Biochemist: The target is an ArsR family transcriptional regulator from Thermoprotei.

Target sequence: MRRPVPIEALIMDLIRDKGDMWFNDLMQALRAWYPDVTEKEVLMALMRLELSRLIIVQKVVRKDGATYHIRVVKD

Starting minibinder: DKEFDSFIKDFAKFFKEKAGEEGGPVDERVKKRIFVEYLEEKDPDGRVFNFLKKRRDKKGLTWSELFAEVMKRVDKVLN

Modelled complex:
Amino acid sequence: MRRPVPIEALIMDLIRDKGDMWFNDLMQALRAWYPDVTEKEVLMALMRLELSRLIIVQKVVRKDGATYHIRVVKD
Amino acid sequence: DKEFDSFIKDFAKFFKEKAGEEGGPVDERVKKRIFVEYLEEKDPDGRVFNFLKKRRDKKGLTWSELFAEVMKRVDKVLN
Repeated sequence: MRRPVPIEALIMDLIRDKGDMWFNDLMQALRAWYPDVTEKEVLMALMRLELSRLIIVQKVVRKDGATYHIRVVKD
Repeated sequence: DKEFDSFIKDFAKFFKEKAGEEGGPVDERVKKRIFVEYLEEKDPDGRVFNFLKKRRDKKGLTWSELFAEVMKRVDKVLN
């Protein structure tokens, strides 16, 4: 197995300190651990976390296009 | 929507099979697990996942709300 820590655990660790992250910043942080991680893999992991009610993934439309903002569910 | 209806039919078939294999109740946690299993097993290219993501974004839904819509449609097909 190439990834001893599951992506979901890394995501929660990275977001827990700040309470939220932008998708681009999350991808950069994850690729420091796993350089070959794809956006699809991360988006699937984010879906799993949101279905488990641990985070909220919000689409944000900006001048330079659409992106995602991810925040931790406090409850 | 032709693509969404096609997905619902295929997922409903997969769901019925997987739900039938459960040794216990098919609650929300099990339903979500089966939904994820479908996307991992039946959608290796990510085409269905990307379609669902675009639908989620267009309708302003969370994944939980999109999932609820999917399961409502699956219930109609199976019942």

All structures and binding changes here are computed predictions, not laboratory measurements.

What does p.Phe49Val do in the binder's third helix?

Structural biologist: The variant is predicted to bind more weakly. Phe49 lies against target Leu43, Met44 and Met47, and with valine the binder cannot be placed reliably. Valine is probably too short to cover that hydrophobic patch. The starting design remains the parent.

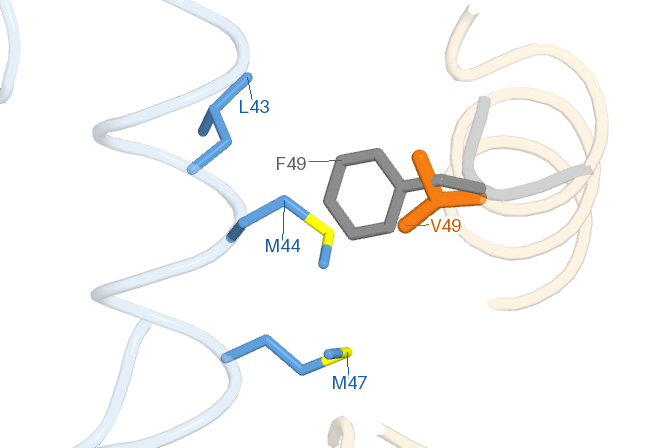
The p.Phe49Val edit overlaid on the parent's pose, with the old side chain gray, the new one orange, and target Leu43, Met44 and Met47 blue. Each close-up shows one of several predicted models, with close polar atoms joined by dashes; some don't hold up in repeat predictions, and the text doesn't count them.

Biochemist: What about p.Glu28Thr in helix 2?

Structural biologist: Predicted affinity increases greatly, and this becomes the parent. Neither side chain makes a lasting contact with the target. Binder Trp63 gains a backbone hydrogen bond to target Glu50, so the effect may be indirect, but the contacts don't explain its size.

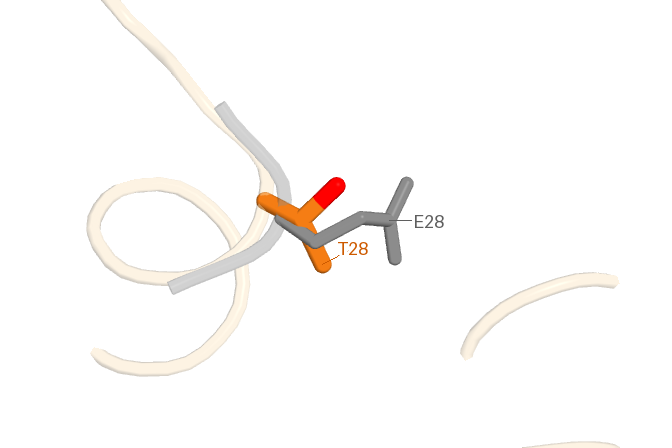
The p.Glu28Thr edit, with no target residue near enough to show.

Biochemist: And p.Lys32Ser, p.Leu39Phe and p.Glu40Gln together, all in helix 2?

Structural biologist: That combination is computed to be strongly unfavorable. Ser32 loses lysine's packing against target Leu51 and its hydrogen bond to that residue's backbone, while Gln40 gives up the salt bridge to target Arg48. Phe39 reaches target Met44 as well as Met47, but binder Asp57 stops resting against target Tyr68. The losses plausibly outweigh the gain, though no single edit can be blamed.

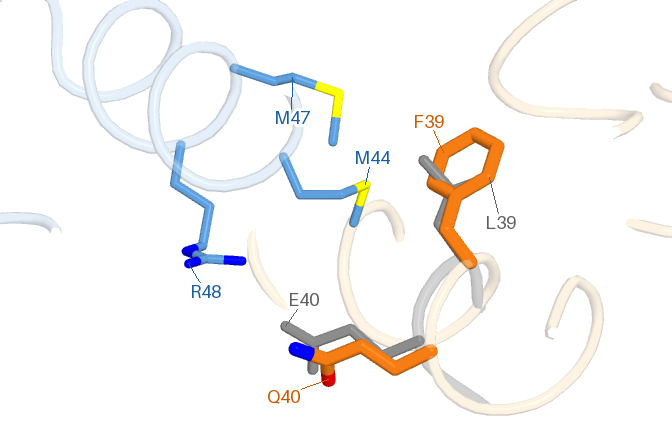
The p.Leu39Phe and p.Glu40Gln edits beside target Met44, Met47 and Arg48.

Biochemist: How do p.Phe35Tyr, p.Pro44Thr and p.Arg56Val fare?

Structural biologist: Predicted affinity decreases sharply, and no dependable complex emerges. In the parent, Phe35 meets target Leu51, the backbone of loop residue Pro44 hydrogen-bonds to target Lys40, and Arg56 engages target Glu50 and the Val57 backbone. Any of these sites could contribute.

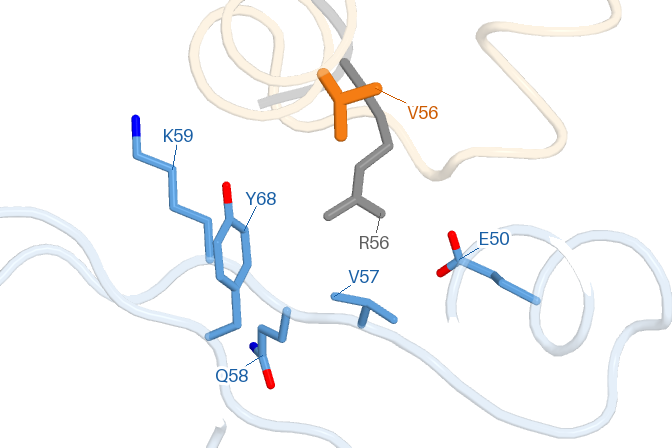
The p.Arg56Val edit with target Glu50, Val57, Gln58, Lys59 and Tyr68.

Biochemist: What happens with p.Pro44Lys, p.Phe49Leu and p.Lys53Arg?

Structural biologist: This variant is predicted to bind much more weakly, and its placement is uncertain. The edits alter the loop beside target Lys40 and two helix 3 residues that cover target Leu43. Losing the Phe49 ring is a plausible cause, given the valine result, but it isn't isolated here.

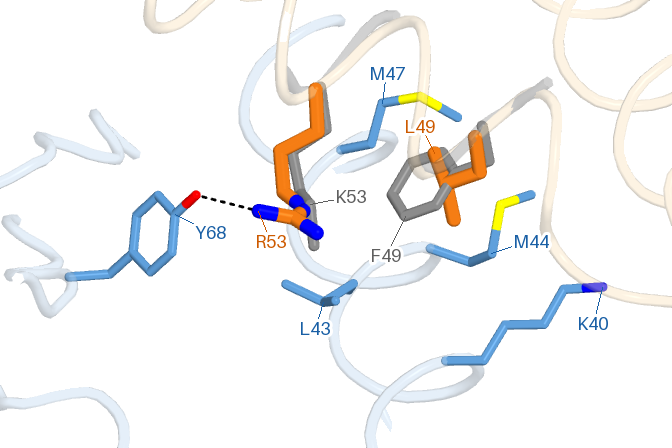
The p.Phe49Leu and p.Lys53Arg edits with target Lys40, Leu43, Met44, Met47 and Tyr68.

Biochemist: And p.Asp43Phe, in the loop after helix 2?

Structural biologist: Predicted affinity is essentially unchanged, so the parent stays. Aspartate only grazes target Lys40, and phenylalanine finds no consistent partner. Binder Glu40 gains packing against target Met44 and Arg48, and binder Asp45 a backbone hydrogen bond to target Lys40, without evident benefit.

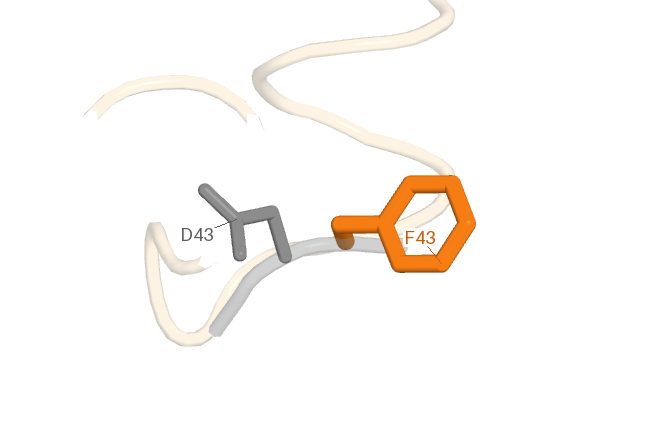
The p.Asp43Phe edit, with no target residue close enough to draw.

Biochemist: What does p.Val36Ile do in helix 2?

Structural biologist: It is computed to be neutral and isn't kept. Valine rests against target Arg48, and isoleucine also reaches target Leu51. The site seems to accept either branched hydrophobic residue.

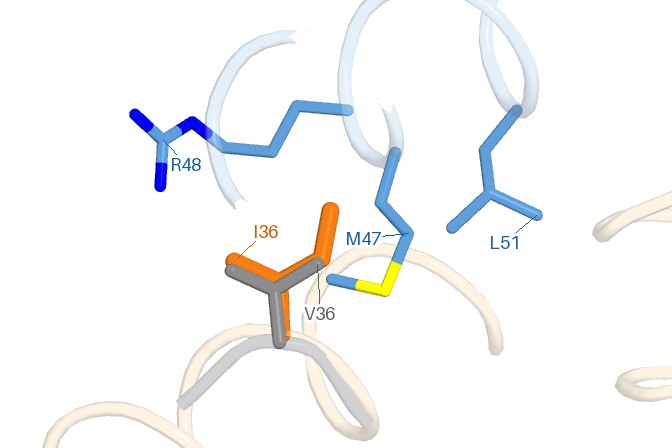
The p.Val36Ile edit near target Met47, Arg48 and Leu51.

Biochemist: And next door, p.Phe35Trp?

Structural biologist: The variant is predicted to bind about as tightly as the parent, which stays. The larger ring contacts target Met47 instead of Leu51, apparently an even exchange of hydrophobic partners.

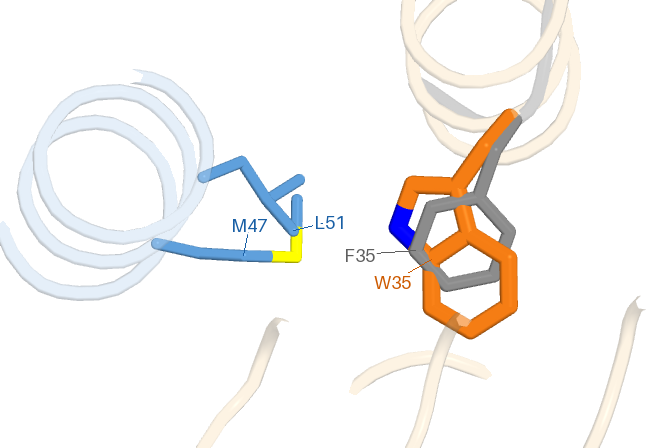
The p.Phe35Trp edit with target Met47 and Leu51.

Biochemist: What about p.Phe35Tyr, p.Leu39Phe and p.Asp43Ser?

Structural biologist: Together they are computed to be highly unfavorable, leaving no trustworthy binding arrangement. The parent's Phe35 and Leu39 cover target Leu51 and Met47. A hydroxyl could be costly to bury there, and both variants containing Tyr35 fare badly, but each carries other edits.

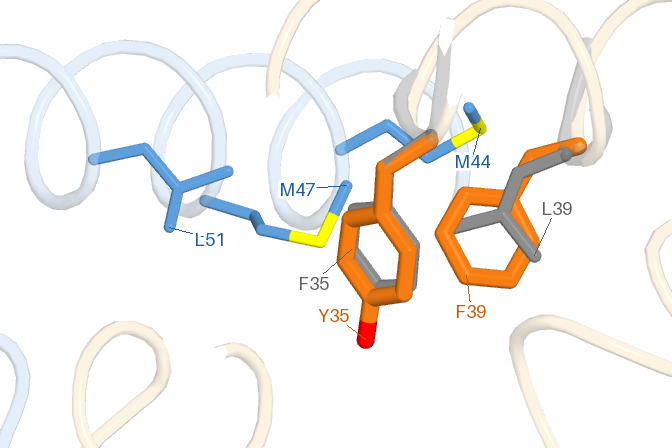
The p.Leu39Phe and p.Phe35Tyr edits beside target Met44, Met47 and Leu51.

Biochemist: How does p.Asp57Trp fare in helix 3?

Structural biologist: Predicted affinity decreases steeply. Asp57 sits against target Lys59 and Tyr68 and hydrogen-bonds to the tyrosine, whereas the variant has no well-defined position on the target. Tryptophan removes the carboxylate and adds considerable bulk, and either change may be a poor fit for this polar site.

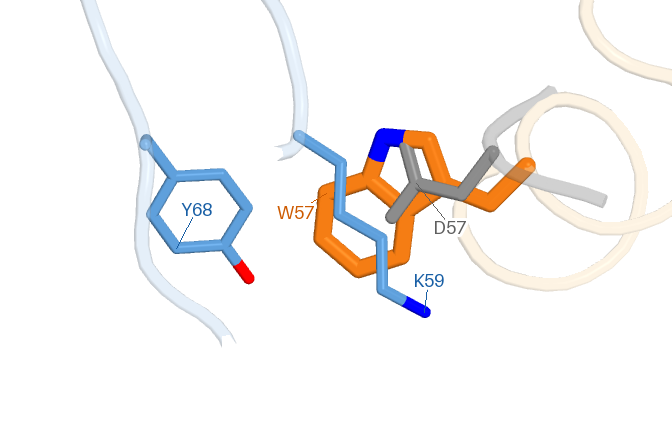
The p.Asp57Trp edit with target Lys59 and Tyr68.

Biochemist: And its neighbor, p.Arg56Asn?

Structural biologist: Predicted affinity hardly moves, and the edit is left behind. Asparagine loses the salt bridge to target Glu50 and the hydrogen bond to the target's Val57 backbone. New hydrogen bonds may compensate, from binder Lys53 to target Tyr68 and from binder Ser64 to the target's Glu50 backbone.

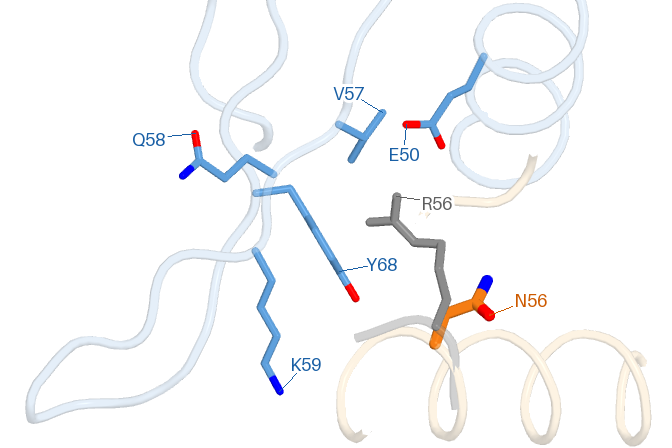
The p.Arg56Asn edit near target Glu50, Val57, Gln58, Lys59 and Tyr68.

Biochemist: What does p.Thr62Asn do, in the loop before helix 4?

Structural biologist: It is computed to make little difference, so the parent stands. Both residues merely brush target Glu50. Binder Arg56 exchanges its bonds to target Glu50 and Val57 for one to Tyr68, while binder Asp57 trades packing against that tyrosine for a salt bridge to target Lys59. This polar network seems to have comparable alternative arrangements.

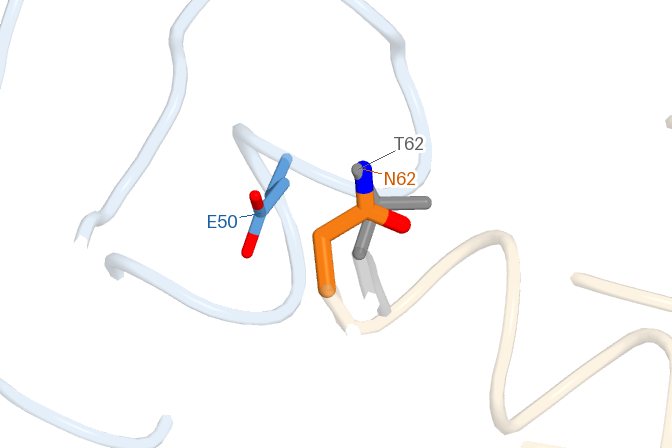
The p.Thr62Asn edit beside target Glu50.

Biochemist: And p.Ser64Pro, near the start of helix 4?

Structural biologist: This variant is predicted to bind more tightly and becomes the parent. Serine scarcely reaches target Glu50 and Leu51, whereas proline nestles against both and against target Arg53, although binder Trp63 loses its backbone hydrogen bond to Glu50. Proline is generally well tolerated in a helix's first turn, and its ring probably supplies useful packing.

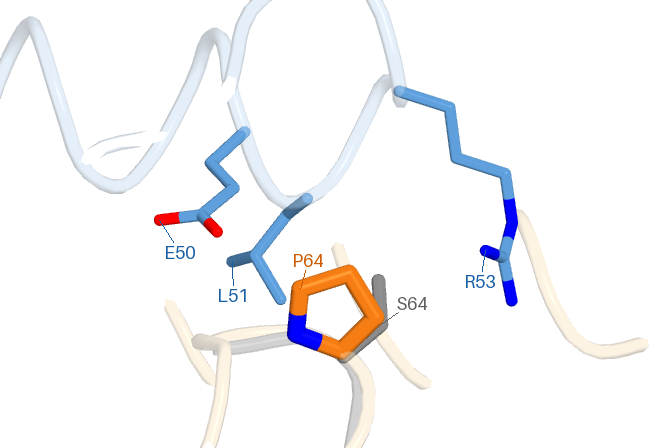
The p.Ser64Pro edit with target Glu50, Leu51 and Arg53.

Biochemist: What happens with p.Phe35Val, p.Lys53Asn and p.Arg56Glu?

Structural biologist: There is a large decrease in predicted affinity, with no reliable placement. The edits shorten the side chains meeting target Leu51 and Leu43, and put a negative charge where arginine pairs with target Glu50. Lost packing and repulsion are both plausible, but they can't be separated.

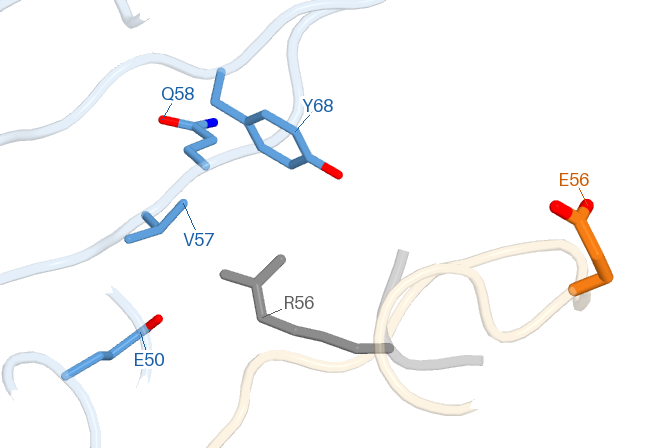
The p.Arg56Glu edit overlaid on the parent's pose, with target Glu50, Val57, Gln58 and Tyr68.

Biochemist: How about p.Lys42Glu in helix 2?

Structural biologist: Predicted binding stays about the same, and the parent keeps lysine. Neither residue engages the target consistently, which probably explains why the charge reversal matters so little.

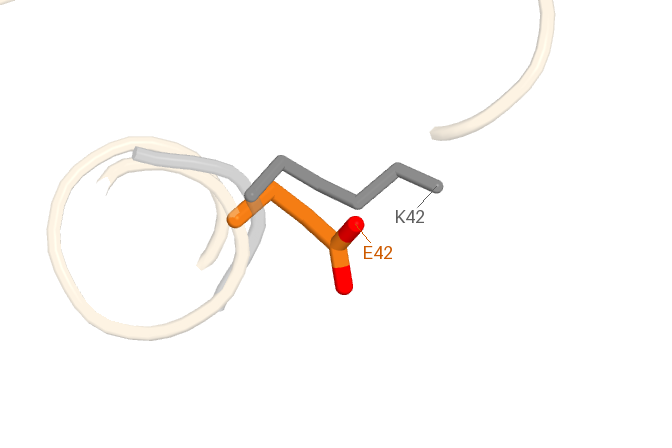
The p.Lys42Glu edit, with no target residue in drawing range.

Biochemist: And p.Phe35Leu, p.Glu40Pro and p.Lys53Ser?

Structural biologist: That variant is predicted to bind far more weakly. Leu35 only skims target Leu51, Pro40 loses the salt bridge to target Arg48, and Ser53 no longer reaches target Leu43. Binder Asp57 gains a salt bridge to target Lys59 but loses packing against Tyr68. Proline may also distort helix 2, though the individual effects are unresolved.

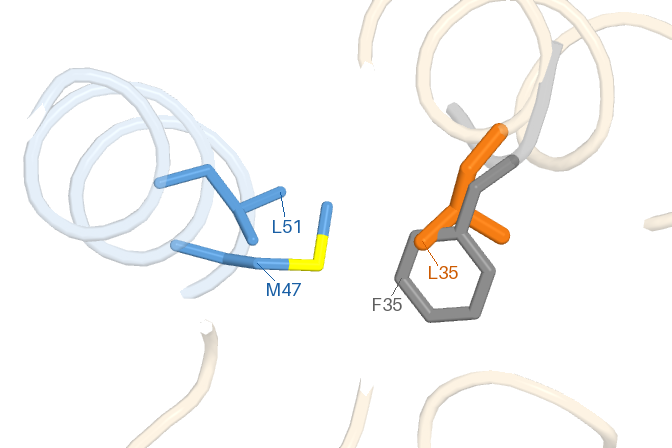
The p.Phe35Leu edit near target Met47 and Leu51.

Biochemist: What do p.Lys53Arg, p.Asp57Glu and p.Phe67Ile do?

Structural biologist: They are computed to be very unfavorable. Binder Arg53 leaves target Leu43 to hydrogen-bond with Tyr68, Glu57 keeps aspartate's contacts and adds a salt bridge to target Lys59, and binder Trp63 regains its backbone bond. Ile67 in helix 4 still meets target Leu51, but binder Phe35 and Pro64 lose their packing against target Leu51 and Glu50, respectively. The added polar bonds apparently don't make up for a poorer fit.

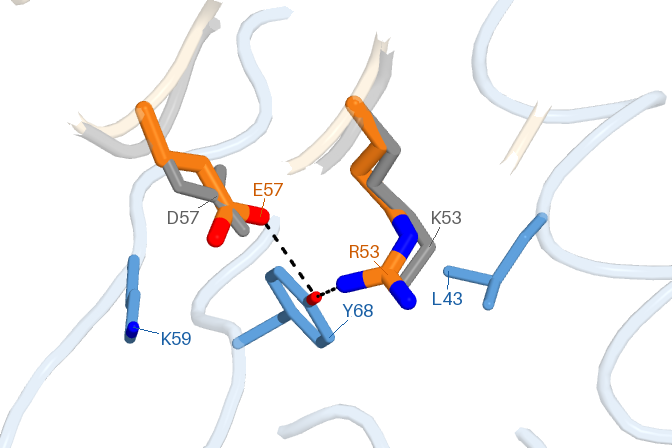
The p.Asp57Glu and p.Lys53Arg edits with target Leu43, Lys59 and Tyr68.

Biochemist: And p.Lys53Glu alone?

Structural biologist: Predicted affinity decreases greatly. Glutamate swaps contact with target Leu43 for a hydrogen bond to target Tyr68. Binder Asp57 loses its own bond to that tyrosine and pairs with target Lys59, while binder Arg56 loses its bonds to target Glu50 and Val57. Since those Arg56 bonds are dispensable in other variants, the likelier problem is an extra negative charge competing with Asp57.

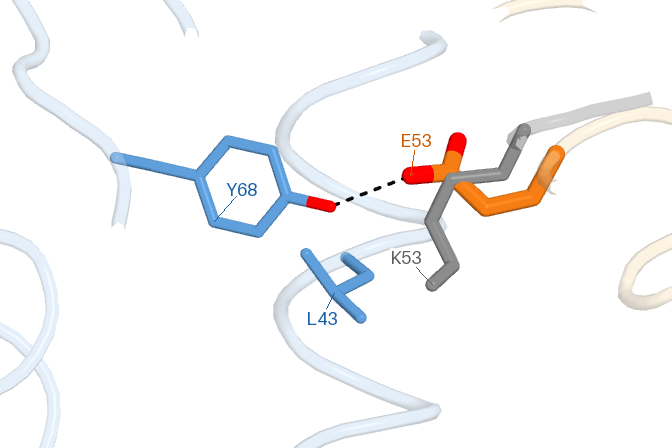
The p.Lys53Glu edit beside target Leu43 and Tyr68.

Biochemist: What about p.Leu39Phe, p.Lys53Leu and p.Val77Ile?

Structural biologist: The combination is computed to be favorable and becomes the parent. Phe39 maintains contact with target Met47, Leu53 lies against target Tyr68 instead of Leu43, and position 77 in helix 4 has no persistent target partner before or after. Binder Trp63 recovers its backbone bond to target Glu50, while binder Glu40 loses its salt bridge to target Arg48. Leucine against the aromatic ring may help, but no variant isolates it.

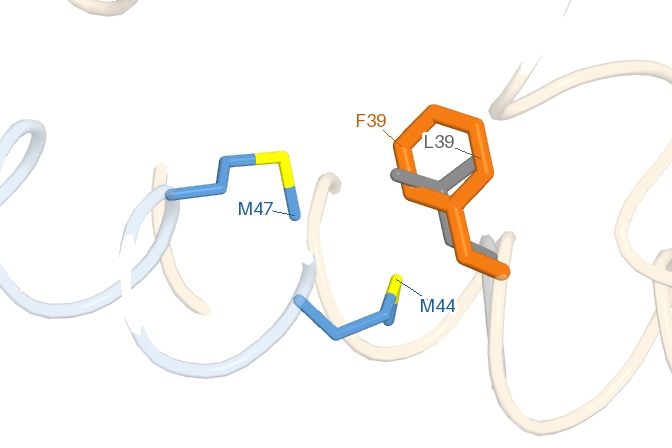
The p.Leu39Phe edit with target Met44 and Met47.

Biochemist: Which design comes out best overall?

Structural biologist: That last variant, which carries p.Glu28Thr, p.Leu39Phe, p.Lys53Leu, p.Ser64Pro and p.Val77Ile. It is predicted to bind far more tightly than the starting design, with a confidently modelled interface.

Final sequence: DKEFDSFIKDFAKFFKEKAGEEGGPVDTRVKKRIFVEYFEEKDPDGRVFNFLLKRRDKKGLTWPELFAEVMKRVDKILN

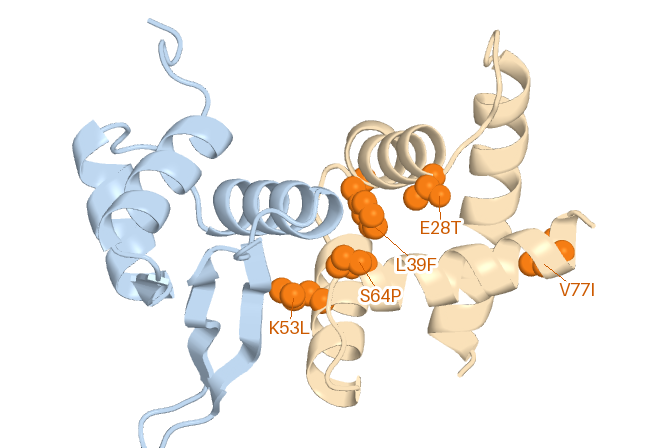
The whole final complex, with the target pale blue, the binder pale orange and side chains that differ from the start as orange spheres.

Biochemist: So what does this target want from a binder?

Structural biologist: The predictions favor hydrophobic cover for target Leu43, Met44, Met47 and Leu51, supplied by binder Phe35, Phe39, Phe49, Trp63 and Phe67. Position 49 prefers phenylalanine to valine, while 35 tolerates tryptophan and 36 takes valine or isoleucine. Proline is favored at 64, and so is threonine at 28, for unclear reasons.

Around that patch, binder Lys32 hydrogen-bonds to the target's Leu51 backbone, and the binder's Pro44 backbone to target Lys40. Beside target Tyr68, the best design has a small acidic residue at 57 and a leucine at 53, the latter supported only in combination. The salt bridges from binder Glu40 and Arg56 appear individually dispensable.

The predictions argue against shrinking binder Phe49, placing tryptophan at 57 or putting glutamate at 53. They also suggest caution with changing several interface residues at once, or giving up close packing for extra polar bonds.